# A helical minibinder for a DUF4352 domain

The target is a DUF4352 domain-containing protein from Bacteroidota. Its binding site is a largely hydrophobic surface formed by several strands and adjoining loops, with lysines at the rim.

Target sequence: MVPAAQGYVKISRDDNKNYAIQIEIKNLAESTRLHPPKAAYVVWMETTDNGTKNLGNLKSSSGFFTSGLTGTLEAVTPFKPKRVFITAEDRSNINYPGTQAVLSTKTF

Starting binder, 67 residues: SPEEDDAAFQAAAREFRRAVERDGERPHAAVRRIVRENPELSEIVRMQLWIHELLYALANGLEGESQ

All structures and binding outcomes described here came from computational prediction, and none was measured in the laboratory.

The starting binder laid its third helix along the site, from target Y19 and K80 at one end to target I25 and L103 at the other. Each candidate carried mutations in the binder and was compared with the current lead, initially the starting design.

## R17G, L55E and E63D

Binder R17, in the first helix, hydrogen-bonded to the backbone of target P3. L55, in the third, rested against target G7, I23 and I25, while loop residue E63 grazed target V102 and L103. The candidate ranked far worse and yielded no reliable pose. Burying a carboxylate among isoleucines was a plausible cause, although the other mutations may have contributed.

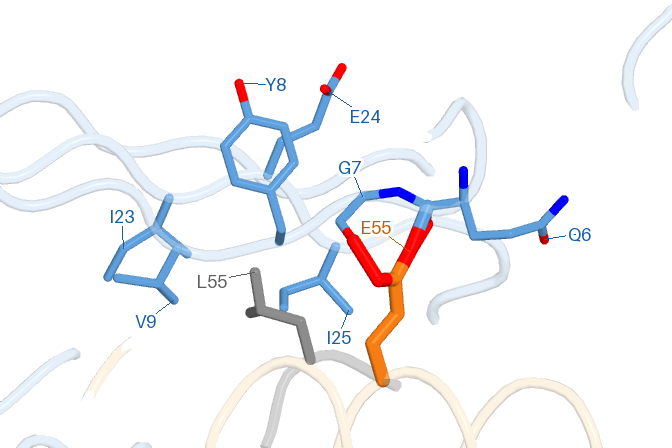
Binder L55E near target G7, I23 and I25, with the old side chain gray, the new one orange and target residues blue. In every panel, a dashed line is a polar contact in that particular model; the text counts only contacts that most of the models share.

## L55I and G64P

L55 faced the same hydrophobic patch, and loop residue G64 shared a backbone hydrogen bond with target V102. The pair was predicted to be beneficial and became the current lead. I55 added target Q6 and V9 to leucine's partners, P64 lay against target L103, and binder Y56 reached target Q6, though some contacts elsewhere lapsed. A better-fitting branched side chain or a stiffer loop could each explain the gain.

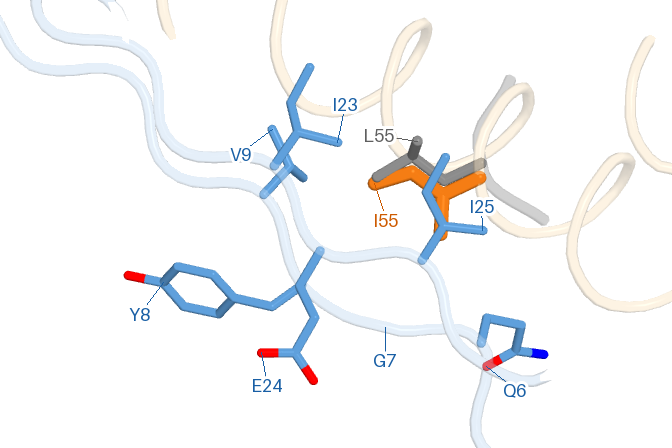
Binder L55I beside target Q6, G7, V9, I23 and I25.

## P64F

The newly introduced proline touched target L103. Replacing it with phenylalanine was predicted to be neutral, and proline stayed. F64 met target S104 instead, suggesting that this loop position did not depend on proline's particular shape.

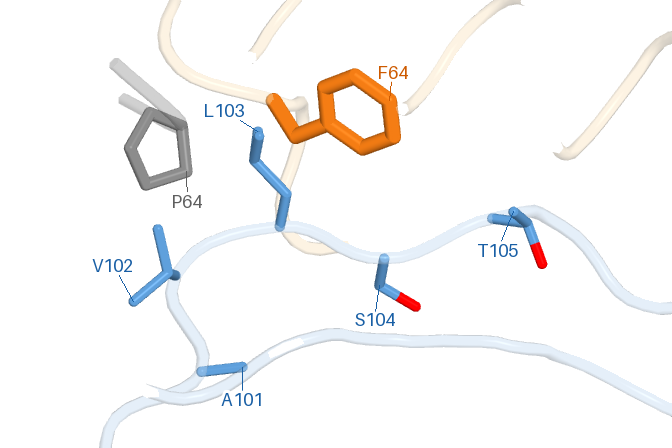
Binder P64F near target L103 and S104.

## F9I

Binder F9, in the first helix, leaned on target V9. The calculation strongly disfavored isoleucine here. I9 only brushed target V2, and binder Q48, I55 and A57 lost contact with target V9, Q6 and L103, respectively. The aromatic ring may have both covered the target valine and braced the third helix.

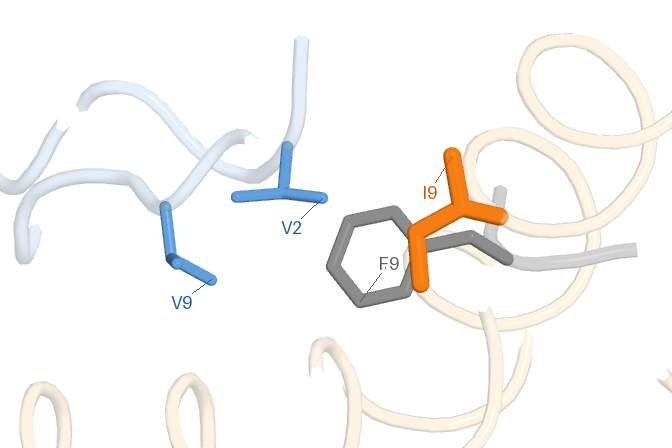
Binder F9I with target V2 and V9.

## Q48M and L54R

In the third helix, Q48 touched target V9 and I11 and hydrogen-bonded to the latter's backbone. L54 nestled among target I86, L103, S104 and T105. This candidate was predicted to bind far worse, and its placement was uncertain. Methionine could not reproduce the side-chain hydrogen bond, and arginine brought charge to a largely nonpolar pocket; either might have been responsible.

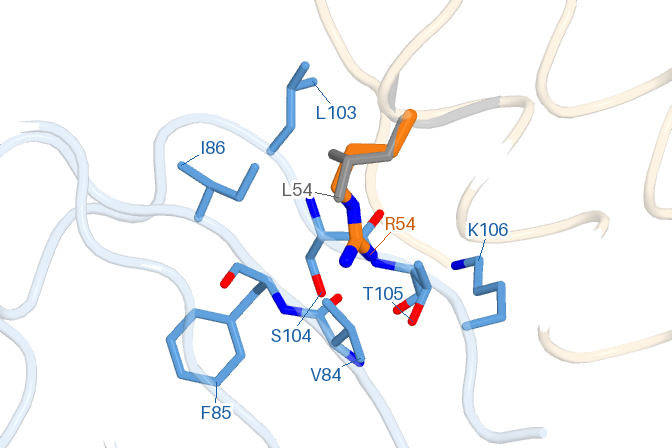
Binder L54R, overlaid on the earlier design's pose, near target I86, L103, S104 and T105.

## A57I

A57, late in the third helix, contacted target L103. Isoleucine ranked better and was carried forward in the current lead. Its partner was still L103, so the larger side chain probably covered that leucine more fully.

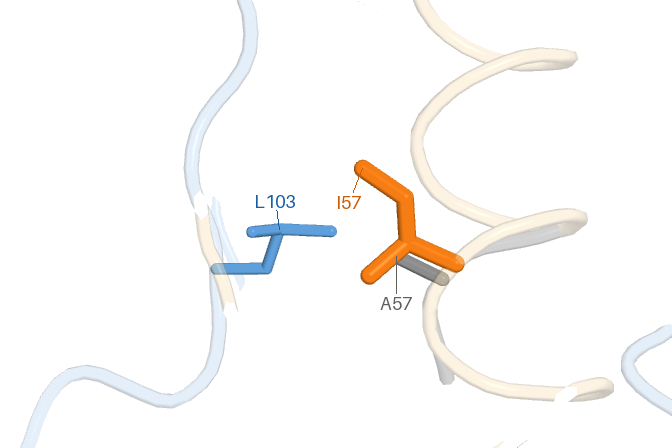
Binder A57I beside target L103.

## E43L and I51M

E43, early in the third helix, formed a salt bridge with target K80. I51 sat centrally against target V9, I23, V84 and F108. Together the mutations were predicted to be strongly deleterious. L43 touched target K80 and F108 but could form no salt bridge, and M51 exchanged target F108 for I11. Binder Q48 also lost its hydrogen bond to the target backbone. The new nonpolar contacts apparently could not offset the lost polar ones.

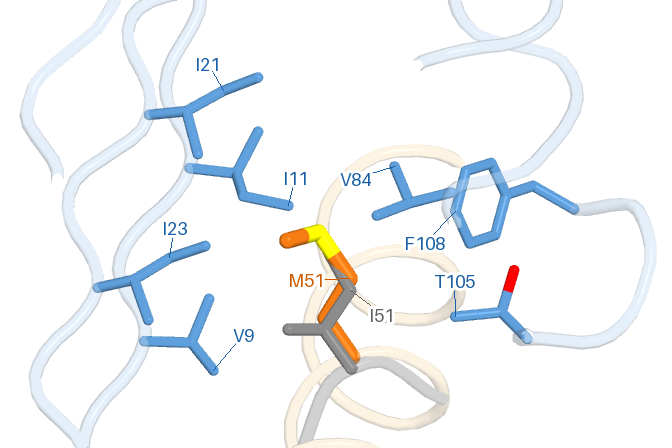
Binder I51M among target V9, I11, I23, V84 and F108.

## Q48F and L54K

These mutations again replaced the glutamine bonded to target I11 and the leucine beside target I86 and L103. The candidate ranked far worse, with no dependable binding geometry. As with Q48M and L54R, a lost hydrogen bond coincided with a potentially buried positive charge, so their costs could not be separated.

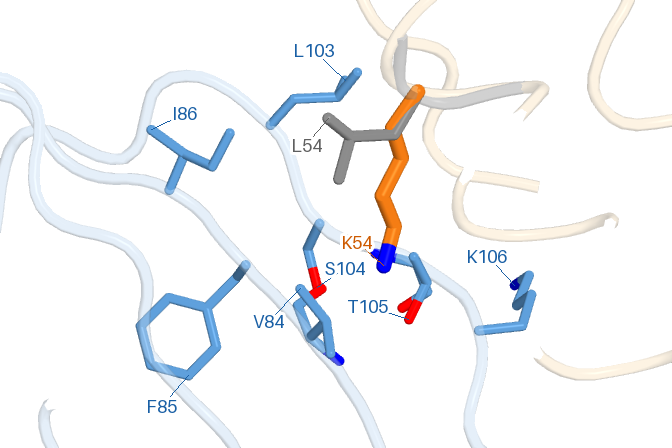
Binder L54K, overlaid on the earlier design's pose, near target I86, L103 and T105.

## L54I

Here the leucine contacting target I86, L103, S104 and T105 was changed alone, to its isomer. Predicted binding was essentially unchanged, and the current lead kept leucine. I54 retained the same partners, and binder L58 regained a contact with target L28. The pocket seemed to accept either branching pattern in an aliphatic side chain of this size.

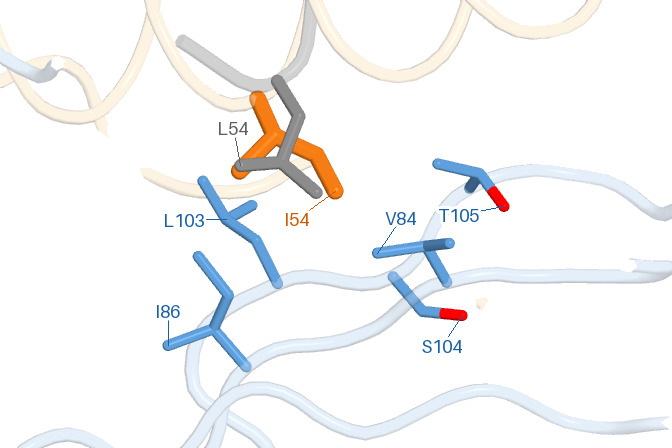
Binder L54I among target I86, L103, S104 and T105.

## Y56W

Y56, in the third helix, lay against target Q6. Tryptophan was predicted to bind worse. It still touched Q6, while binder M47 lost contact with target P81. The larger ring may have shifted the helix, but the contacts offered no clear explanation.

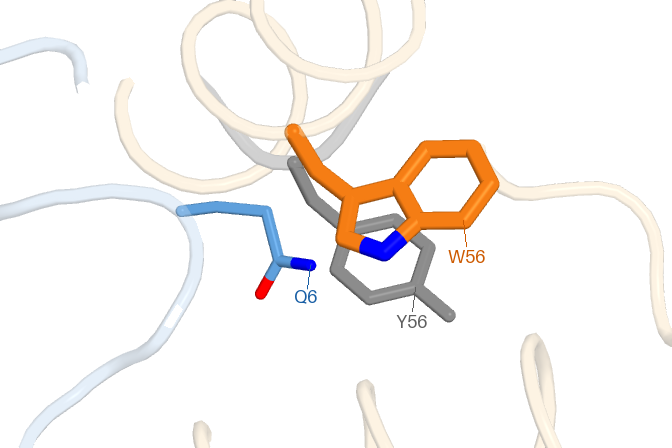
Binder Y56W beside target Q6.

## R32K, L58F and A59K

R32, in the second helix, lay near the like charge of target K106. At the end of the third helix, L58 touched target I25, V102 and L103, and A59 touched target Q6. The calculation heavily disfavored the combination.

K32 made no persistent target contact. F58 additionally reached target L28 and Y41, while K59 extended to target I25 and K26, hydrogen-bonding to the latter's backbone. However, binder Q48 lost target V9 and binder I55 lost target G7. Added bulk at the helix end may have unsettled the central fit.

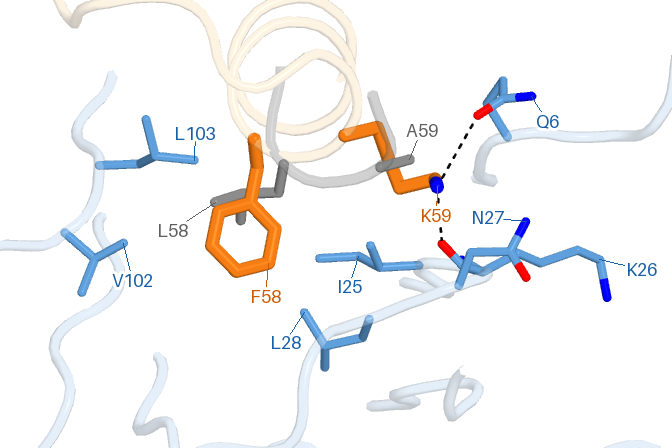
Binder L58F and A59K near target Q6, I25, K26, L28 and L103.

## M47Y, I51L and I55E

These residues ran along the binding face of the third helix. M47 touched target I11, K80, P81 and F108; I51 met target V9, I23, V84 and F108; and I55 spanned target Q6, G7, V9, I23 and I25. The candidate ranked far below the current lead and could not be placed with confidence. Glutamate at 55 was again a suspect, though reshaping the other hydrophobic contacts could also have hurt.

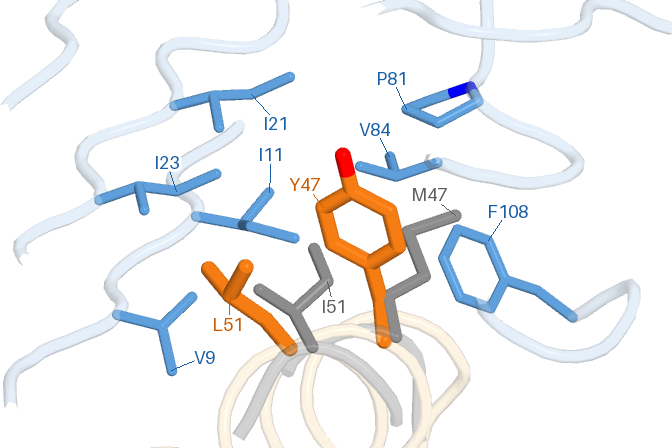
Binder M47Y and I51L, overlaid on the earlier design's pose, near target I11, I23, V84 and F108.

## Q10E, E53M and E63P

Q10 in the first helix, E53 in the third and E63 in the following loop had no lasting contact with the target. The candidate was predicted to bind better and became the current lead. E10 lightly touched target M1, M53 skimmed target S104 and T105, and P63 remained without a steady partner. Binder I55 gained target Y8. These modest changes did not clearly explain the gain, which may have involved loop stiffening or the removal of charge near the interface.

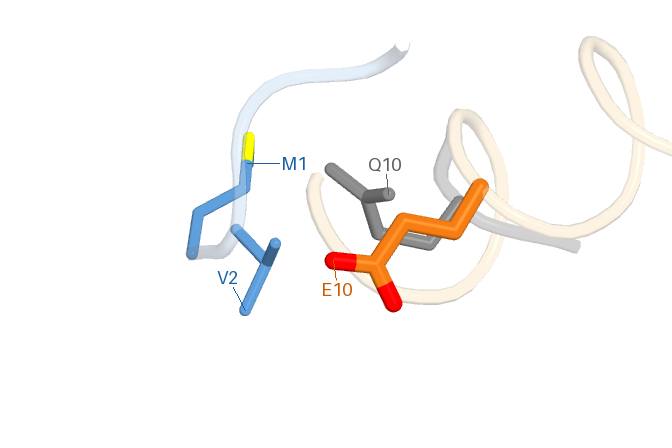
Binder Q10E near target M1 and V2.

## R17L and Q48G

R17 now only grazed target A4 and Q6, whereas Q48 still touched target V9 and I11 and held its backbone hydrogen bond. The pair was predicted to be highly deleterious. L17 met target P3, but G48 kept only faint contact with target V9 and I11. Losing the glutamine was the likelier cause, particularly as glycine also tends to destabilize helices, but it was not tested alone.

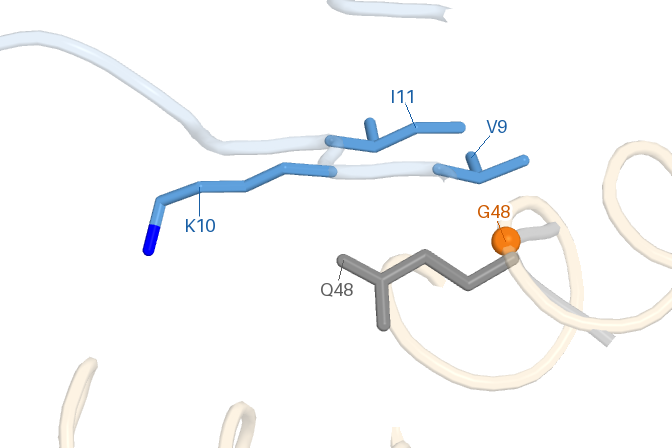
Binder Q48G beside target V9, K10 and I11.

## E43K, L54R and I55L

E43 paired with target K80, L54 occupied the pocket beside target V84, I86 and L103, and I55 lay between target Y8 and I25. Predicted binding fell sharply, and no trustworthy pose emerged. Leucine at 55 had been accommodated in the starting design, so suspicion fell on the new charges: one facing a lysine, the other a hydrophobic pocket.

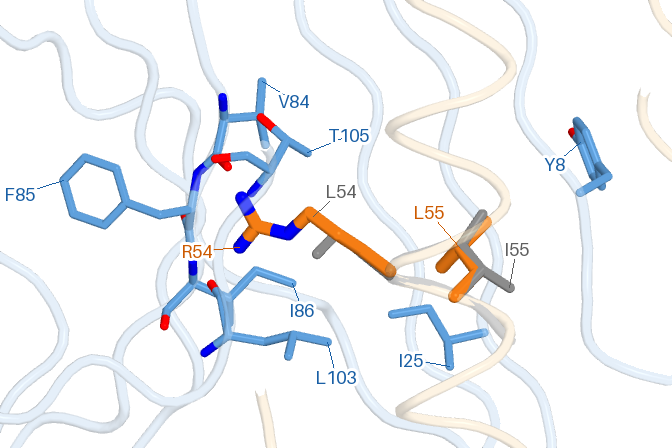
Binder I55L and L54R, overlaid on the earlier design's pose, near target Y8, I25, I86 and L103.

## A59V

The small A59 rested against target Q6. Valine ranked far worse. It kept that contact, but binder I55 and Y56 both lost theirs with Q6. Its branched side chain, also less suited to a helix, may have held the glutamine away from those residues.

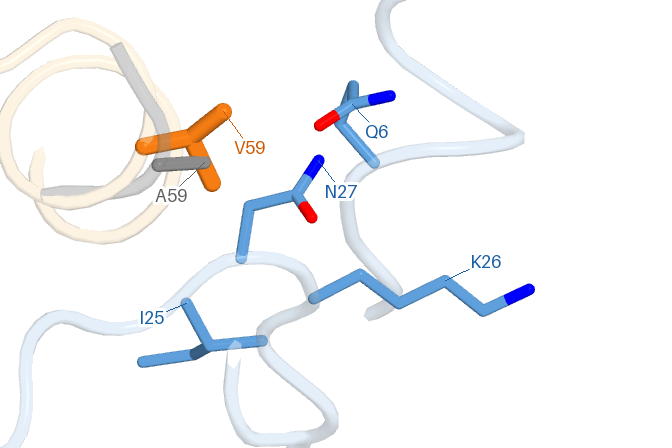
Binder A59V near target Q6, I25 and K26.

## What the target wants from a binder

The best design overall carried Q10E, E53M, L55I, A57I, E63P and G64P. It ranked far better than the start and had a confidently predicted interface.

Final binder: SPEEDDAAFEAAAREFRRAVERDGERPHAAVRRIVRENPELSEIVRMQLWIHMLIYILANGLPPESQ

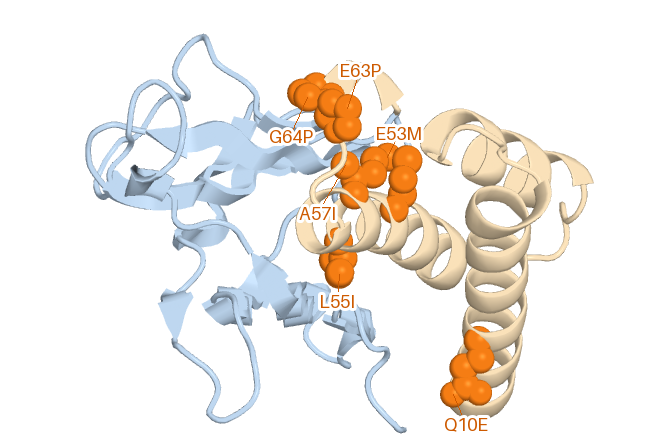
The final complex, with the target pale blue, the binder pale orange and side chains that differ from the start shown as orange spheres.

The predictions favored a helix presenting a continuous hydrophobic face, formed by binder I44, M47, W50, I51, L54, I55 and L58, to target V9, I11, I23, I25, V84, I86, L103 and F108. Binder position 54 accepted leucine or isoleucine, and 57 preferred isoleucine to alanine against target L103. Phenylalanine was favored over isoleucine at binder position 9, tyrosine over tryptophan at 56, and alanine over valine at 59. Loop position 64 was more permissive.

The best design also retained polar anchors: binder D6 and E43 paired with target K10 and K80, and binder Q48 bonded to the backbone of target I11. Candidates that replaced E43 or Q48, or put charge at 54 or 55, all ranked far worse, although each carried other mutations too. On that evidence, the predictions favored preserving the anchors, keeping charge off the hydrophobic face and avoiding extra bulk beside target Q6.